# A helical minibinder against a bacterial ABC transporter substrate-binding protein

The target is a bacterial ABC transporter substrate-binding protein.

Target sequence: MIFAMIGTMAATMAWFDGRAALRVGGEPPPAGQVERTPEGYRCGACRITTPLPEGYPGPTAPGAIEIKRYPSVRRAEVTRSGSVDWGMNGAFWPLFRHIQRRDIEMTSPVEMDYPGMLDDRDARPSGWTMSFLYRTADLGPTGSDGKSVVVVDTEPLTVVAAGFRGSYSMSVVRTNMEMLEQWLADQSEWERAGEARALHYNGPEQRARDRWGEVQIPVRRRSAE

Starting binder sequence: NDEEIEKEIKKAEKKFLKEAKDLIKKFEKAGGDSPEAAISLIFELKKAYKKFKDFVKELLENQ

A model of the two together, with the target as the first chain:
């Protein structure tokens, strides 16, 4: 029984959206399922009109909870360590010029990493990393670009993701993150394996109520033995 | 003509760079220490850049 269920779920992940994504919870989407469009994706009033990196899983529908596997991706990172110099003045112009200089196609999502968020829900984030994703790795090499931009290749990553519709405010992010933490506590197959993440597919070009995002917790299978 | 097209591209680039600088200044005035503000800024910069690229593409296609 258990092996048949695991085998069935693995086969479902292989068929669903063409990527390793498996619906594991949440409410049914009120506007139907995620649809591919010529420009990207749609789910009800939420739309994504910029490309994702090659091989990236599609977005998680607002209200759904999925297990997803991300491939390695090349990304340009800027990090705020929270303490001293607001390196954003020195970081955002170089990051923007980096994207322009390499003629990197406008991709989504914008990825945020929030170290420590899962350890202290009431504390202000002490730092965060914002990443711009390369569509393909051949657009430019890894390494430092000036003082504040670092280009890295990520490791493949399995996450539990919750899709949401709405603002990218820390209040919304934390609320949805709490839902994921509760999901982890309510099942025994998966355990936390990393730091909180958020993926934002839209910005101010969309009304706040129509923005599409995800919160994510890296996970690994809990050992059966 | 190529010379006139190049002048229009340079003019559009100046406009775009001014828009990008103005967006960054607006971010700085807002305090600029929250991830929400950073997300908004990067999306606005991406939008400004796309507008510039679309203009150049259209200008070259009309020749």

Every structure and outcome described here is a prediction, and none rests on measurement.

## 1. Positions 16 and 24

The first mutant has tyrosine in place of Phe16 and leucine in place of Ile24, both in the binder's first helix. Phe16 lies against the target's Phe96 and Gln100, and Ile24 against its Trp93.

Predicted binding is essentially unchanged, so the starting design remains the parent sequence. Tyr16 keeps the same partners, while Leu24 also reaches the target's Gly87 and Met88. Both mutations roughly preserve size and character, which may explain the tolerance.

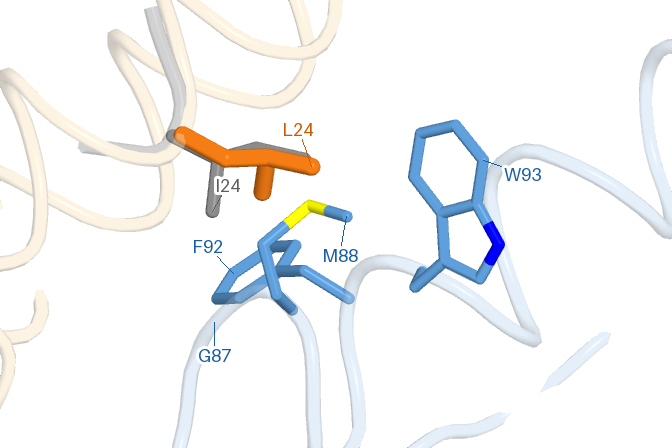
Leucine in place of binder Ile24 near Gly87, Met88, Phe92 and Trp93, with the old side chain gray, the new one orange and target residues blue. Dashes in these pictures mark polar contacts in a single prediction; the text counts only contacts that most of the models share.

## 2. Positions 17 and 43

This mutant carries glutamine in place of Leu17 and lysine in place of Phe43. Leu17 touches the target's Trp93. Phe43, in the second helix, rests on the target's Val110 and the stretch from His200 to Pro204.

The result is a large predicted loss, and the parent sequence stays. No reliable binding arrangement emerges. A flexible, charged lysine is probably a poor substitute for a broadly packed ring, although the glutamine may contribute.

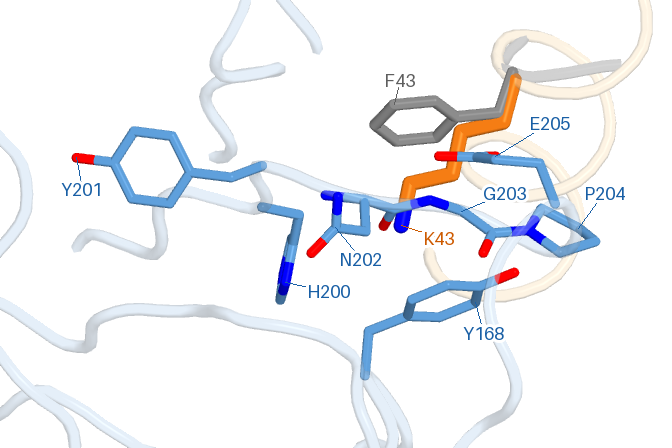
Lysine in place of binder Phe43, overlaid on the parent's pose beside target His200 through Glu205.

## 3. Positions 16 and 17

Here the binder has leucine in place of Phe16 and phenylalanine in place of Leu17. The old residues touch the target's Phe96 and Gln100, and its Trp93, respectively.

Predicted binding is stronger, and this mutant becomes the parent sequence. Leu16 retains Phe96, while Phe17 spans the target's Trp93, Phe96, Arg97 and Gln100. Hydrogen bonds also appear from binder Glu13 to target Gln100 and from binder Tyr49 to target Asp103. Shifting the ring by one position seems to cover this aromatic target helix better, though neither mutation is tested alone.

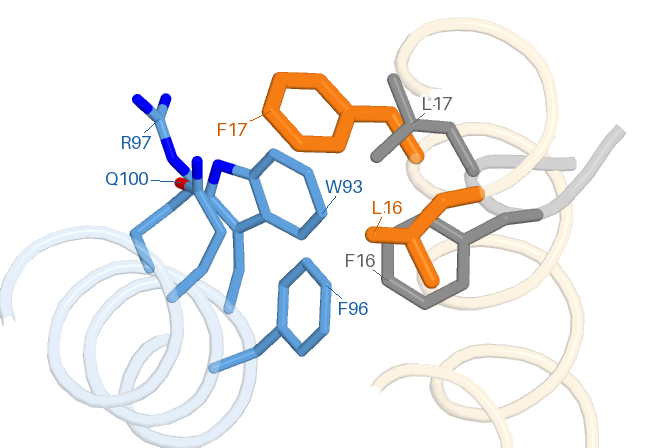
Leucine and phenylalanine in place of binder Phe16 and Leu17, beside target Trp93, Phe96, Arg97 and Gln100.

## 4. Positions 17 and 36

The mutations are threonine in place of Phe17 and arginine in place of Glu36. Phe17 covers the target helix just described. Glu36, early in the second helix, contacts the target's Tyr168, Ser169 and Met170, hydrogen-bonding to the Met170 backbone.

Predicted binding is far weaker, and neither mutation is kept. The complex cannot be modelled with confidence. Threonine is short and favors helices poorly, while arginine reverses a charge; either could be responsible.

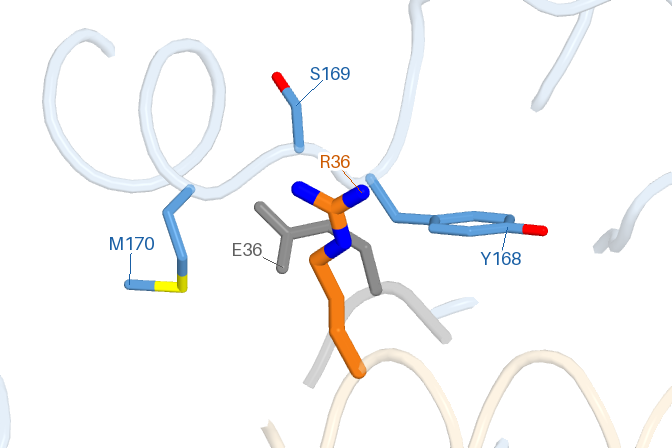
Arginine in place of binder Glu36, overlaid on the parent's pose near target Tyr168, Ser169 and Met170.

## 5. Positions 39 and 45

The second helix receives valine in place of Ile39 and arginine in place of Leu45. Ile39 sits against the target's Met112, Tyr168 and His200, and Leu45 against its Phe96.

A large predicted loss leaves the parent sequence in place. With no dependable pose, the cause is uncertain: valine may underfill its site, and arginine brings charge to a nonpolar contact.

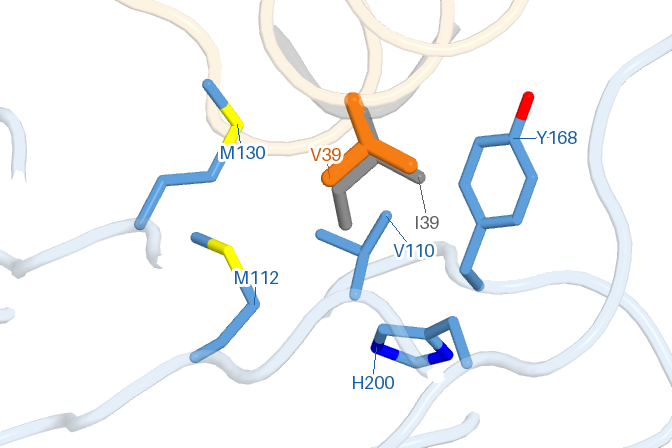
Valine in place of binder Ile39, overlaid on the parent's pose among target Val110, Met112, Met130, Tyr168 and His200.

## 6. Positions 36 and 39

This mutant has asparagine in place of Glu36 and tyrosine in place of Ile39. Both old residues touch the target's Tyr168, with Ile39 also meeting its Met112 and His200.

Predicted binding is much weaker, and the mutant is dropped. Its placement on the target is unresolved. Tyrosine may be too bulky for the isoleucine's space, and asparagine may cost backbone hydrogen bonding to the target.

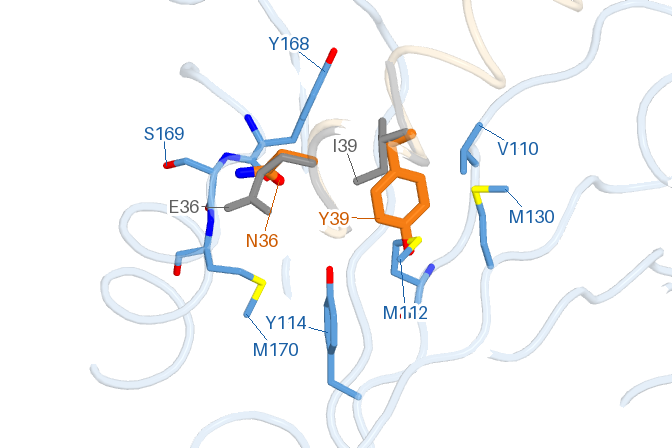
Asparagine and tyrosine in place of binder Glu36 and Ile39, overlaid on the parent's pose near target Met112, Tyr168 and Met170.

## 7. Positions 16 and 17

The binder now takes aspartate in place of Leu16 and tyrosine in place of Phe17. Both old residues lie on the target's Phe96, and Phe17 also meets its Trp93, Arg97 and Gln100.

The predicted loss is large, so the parent sequence stands. No convincing complex forms in the model. Tyrosine adds only a hydroxyl, making aspartate the likelier cause: its charge is costly to bury against an aromatic ring.

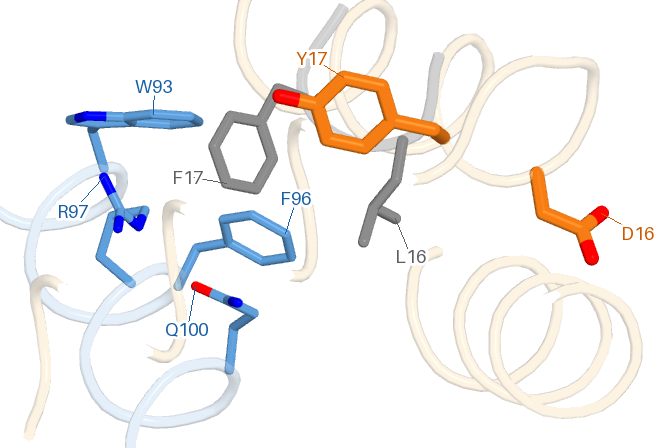
Aspartate and tyrosine in place of binder Leu16 and Phe17, overlaid on the parent's pose by target Trp93, Phe96, Arg97 and Gln100.

## 8. Positions 46 and 49

Further along the second helix come methionine in place of Lys46 and histidine in place of Tyr49. Lys46 contacts the target's Met106 and Phe132 and hydrogen-bonds to its Thr107 backbone. Tyr49 touches the target's Ile99 and Gln100, hydrogen-bonding to the Gln100 backbone and to Asp103.

The pair gives a predicted gain and enters the parent sequence. Met46 keeps both nonpolar partners without the hydrogen bond, and His49 still meets Ile99 and Gln100 and bonds to Asp103. Binder Leu45 and Lys47 pick up target Phe92 and Met106, respectively. Removing a charge from nonpolar surroundings plausibly helps, but the histidine's share cannot be separated.

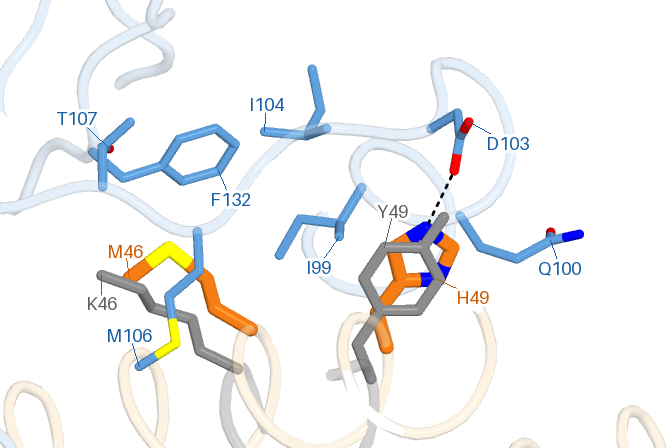
Methionine and histidine in place of binder Lys46 and Tyr49, near target Ile99, Gln100, Asp103, Met106 and Phe132.

## 9. Positions 16 and 20

This mutant places threonine in place of Leu16 and aspartate in place of Ala20. Both first-helix residues touch the target's Phe96.

Predicted binding is far weaker, and the parent sequence is retained. Thr16 makes no consistent contact, and Asp20 lies against Phe96. Binder Phe17 loses target Phe96 and Gln100, and binder Glu13 loses its hydrogen bond. Polar groups at this nonpolar patch appear to loosen the first helix's grip.

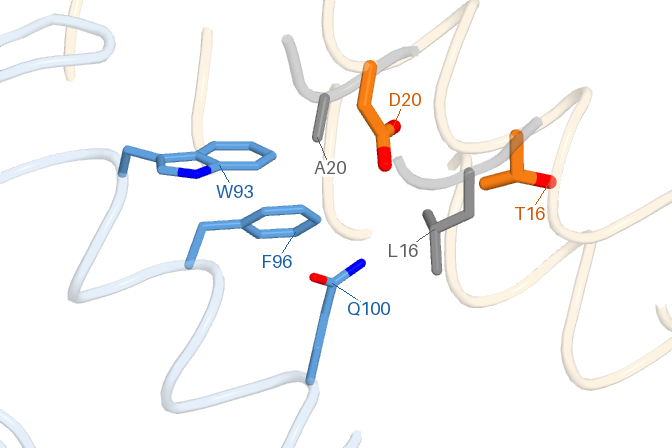
Threonine and aspartate in place of binder Leu16 and Ala20, beside target Trp93, Phe96 and Gln100.

## 10. Positions 17 and 47

The mutations are tyrosine in place of Phe17 and leucine in place of Lys47. Phe17 spans the target's Trp93, Phe96, Arg97 and Gln100; Lys47 touches its Met106.

Predicted binding holds level, and neither is adopted. Tyr17 gives up Phe96 and Arg97 but hydrogen-bonds to Gln100, perhaps an even trade, while Leu47 keeps Met106. This tolerance of tyrosine strengthens the suspicion against aspartate in mutant 7.

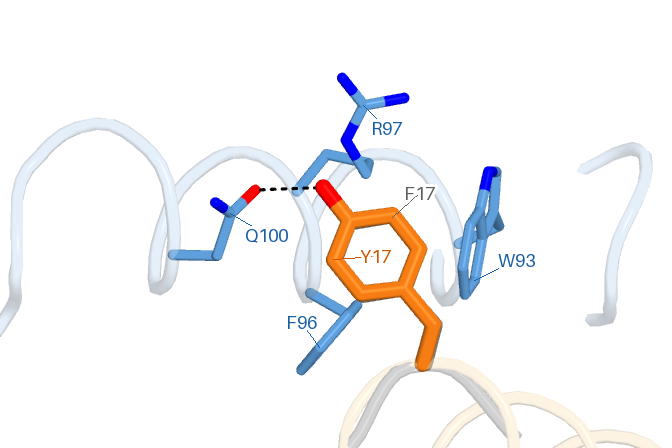
Tyrosine in place of binder Phe17, beside target Trp93, Phe96, Arg97 and Gln100.

## 11. Positions 42 and 53

The second helix takes leucine in place of Ile42 and glutamine in place of Lys53. Ile42 nestles among the target's Leu95, Val110, Met130 and Phe132, and Lys53 forms a salt bridge with its Asp103.

A predicted gain makes this the new parent sequence. Leu42 has the same partners as before. Gln53 exchanges the salt bridge for hydrogen bonds to the Asp103 side chain and the backbone of target Asp103 and Ile104. The amide may suit this loop, and leucine may fit the pocket better; either could supply the gain.

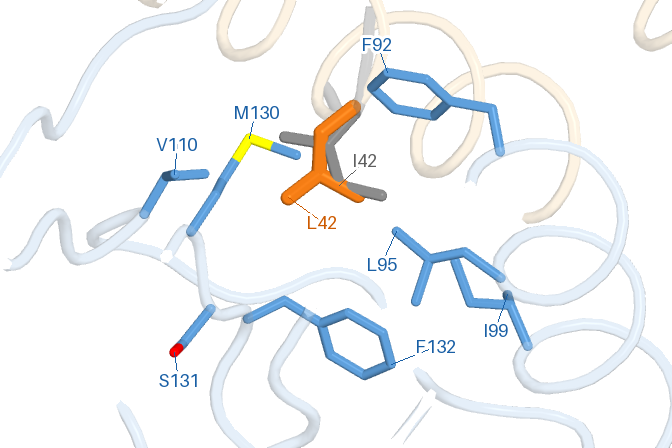
Leucine in place of binder Ile42, among target Leu95, Val110, Met130 and Phe132.

## 12. Positions 35 and 50

This mutant has isoleucine in place of Pro35 and asparagine in place of Lys50. Pro35 begins the second helix against the target's Tyr114, Trp128 and Met170, while Lys50 touches its Met106.

Little changes in predicted binding, and the parent sequence stays. Ile35 loses only Tyr114, and Asn50 retains Met106. A salt bridge between binder Asp33 and target Arg80 also disappears, suggesting that it is dispensable.

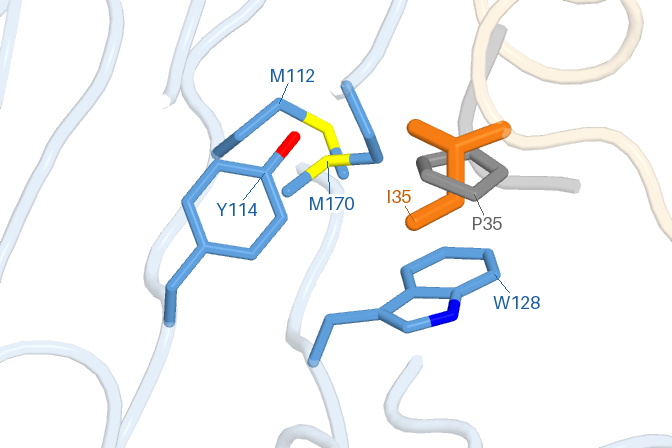
Isoleucine in place of binder Pro35, near target Tyr114, Trp128 and Met170.

## 13. Positions 36 and 44

Here the binder carries methionine in place of Glu36 and serine in place of Glu44. Glu36 now rests on the target's Tyr168 and Ser169, and Glu44 on its Pro204.

The pair is neutral for predicted binding and is set aside. Met36 keeps both contacts, while Ser44 only grazes Pro204. Neither negative charge seems necessary.

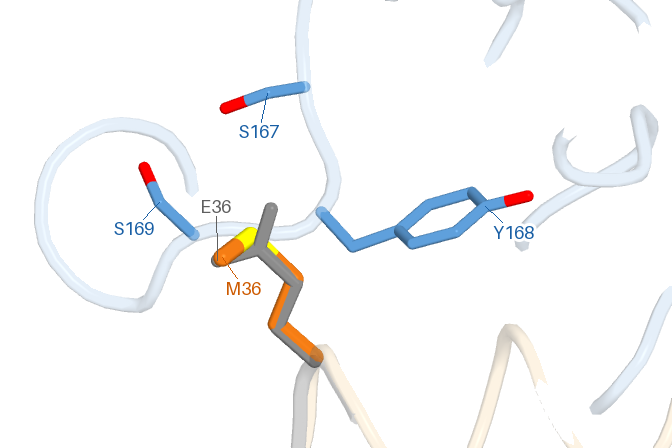
Methionine in place of binder Glu36, beside target Ser167, Tyr168 and Ser169.

## 14. Positions 21 and 49

The mutations are leucine in place of Lys21 and phenylalanine in place of His49. Lys21, in the first helix, touches the target's Met88 and Trp93. His49 contacts its Ile99 and Gln100 and hydrogen-bonds to Asp103.

Neither a predicted gain nor a loss follows, so the parent sequence continues. Leu21 keeps only Trp93. Phe49 touches all three partners without the hydrogen bond, so ring packing may suffice here.

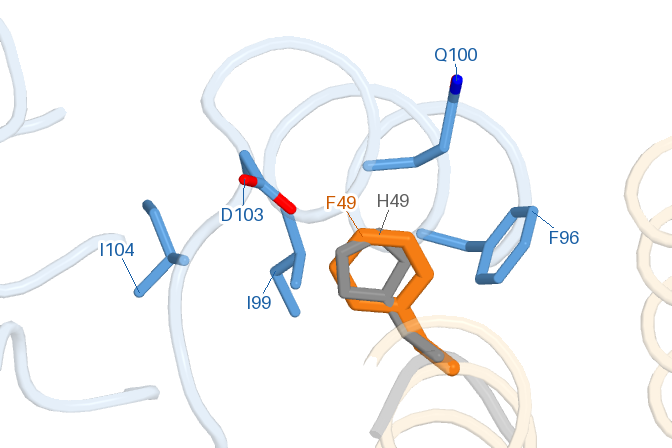
Phenylalanine in place of binder His49, near target Ile99, Gln100 and Asp103.

## 15. Positions 13 and 25

The first helix receives glutamine in place of Glu13 and leucine in place of Lys25. Glu13 hydrogen-bonds to the target's Gln100, and Lys25 brushes its Met88.

Predicted binding stays much the same, and neither mutation is carried forward. Gln13 scarcely reaches Gln100, while Leu25 settles against Met88. These peripheral contacts may matter little, or may offset each other.

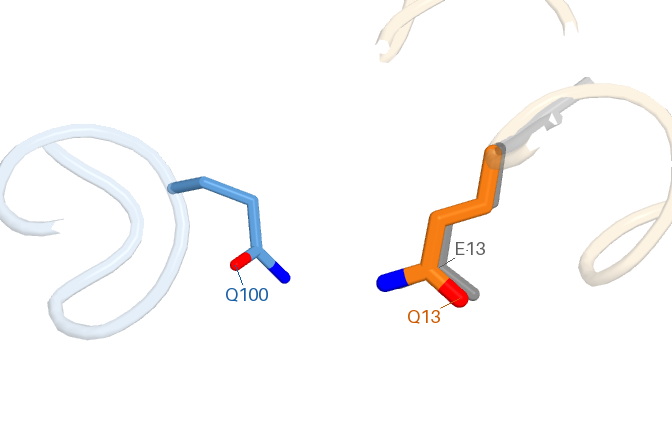
Glutamine in place of binder Glu13, beside target Gln100.

## 16. Positions 17 and 24

This mutant has glutamate in place of Phe17 and valine in place of Ile24. Phe17 covers the target's Trp93, Phe96, Arg97 and Gln100; Ile24 meets its Gly87, Met88, Phe92 and Trp93.

There is no appreciable change in predicted binding, and the parent sequence stands. Both positions lose Trp93, but Glu17 forms a salt bridge with Arg97 and a hydrogen bond to Gln100. These polar partners probably compensate for the missing ring.

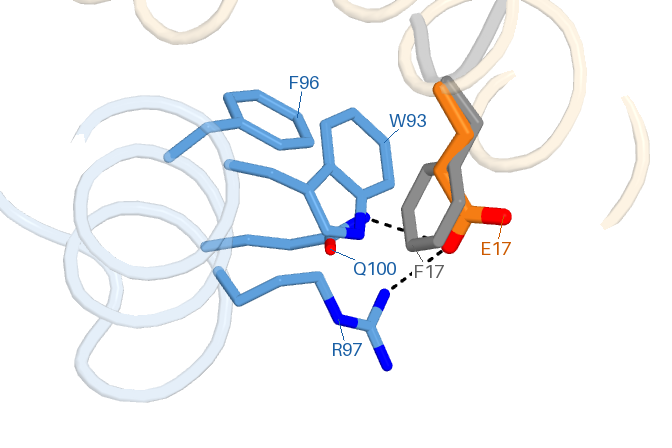
Glutamate in place of binder Phe17, beside target Trp93, Phe96, Arg97 and Gln100.

## 17. Positions 20 and 34

The binder takes asparagine in place of Ala20 and isoleucine in place of Ser34. Ala20 contacts the target's Phe96, while Ser34, in the loop between the helices, skims its Trp128.

A large predicted loss follows, and the mutant is discarded. No trustworthy pose is found. As in mutant 9, a larger polar residue at position 20 may disturb close packing, though isoleucine could also disrupt the start of the second helix.

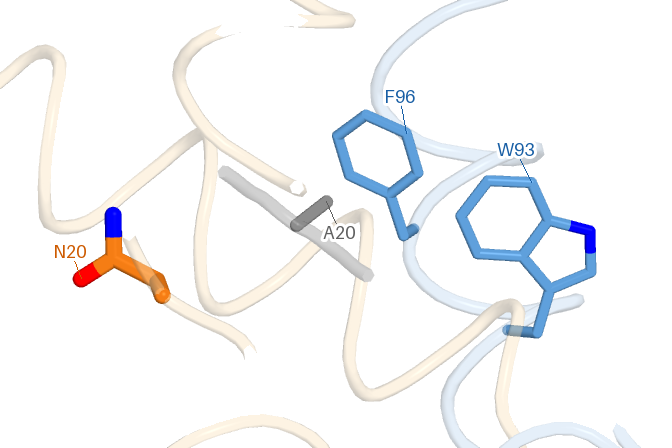
Asparagine in place of binder Ala20, overlaid on the parent's pose near target Trp93 and Phe96.

## What the predictions favor

The best design is mutant 11, with a confidently modelled interface and far stronger predicted binding than the start. It carries Leu16, Phe17, Leu42, Met46, His49 and Gln53.

Final binder sequence: NDEEIEKEIKKAEKKLFKEAKDLIKKFEKAGGDSPEAAISLLFELMKAHKKFQDFVKELLENQ

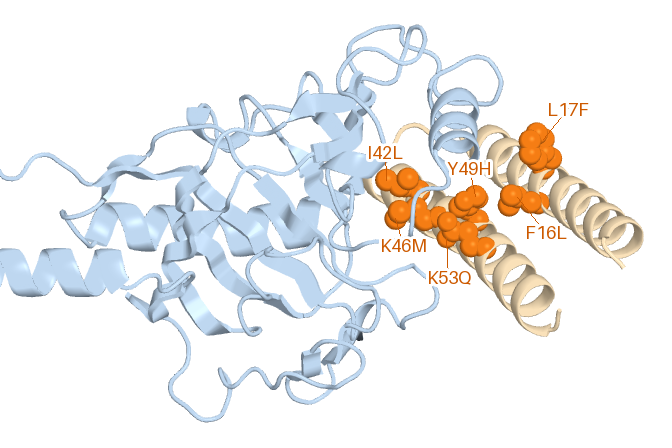
The final complex, with the target pale blue, the binder pale orange and side chains that differ from the start as orange spheres.

The predictions favor a nonpolar core on both binder helices. On the first, Leu16 and a small Ala20 suit the target's Phe96, and an aliphatic residue at 24 suits the region around its Phe92 and Trp93. Position 17 accepts an aromatic ring, or a glutamate that reaches target Arg97 and Gln100. On the second helix, Ile39, Leu42, Phe43, Leu45 and Met46 cover the hydrophobic surface that includes target Phe96, Met106, Val110, Met112, Met130 and Phe132. Beside the target's Asp103 loop, the favored combination is a ring at 49 and a hydrogen-bonding amide at 53.

Binder positions 13, 21, 25, 35, 44, 47 and 50 tolerate the mutations tried, and 36 accepts methionine. Large predicted losses accompany small polar residues at 16 or 20, positive charge at 43 or 45, and resizing of Ile39. These are the main changes to avoid, with the caution that each appears only alongside a second mutation.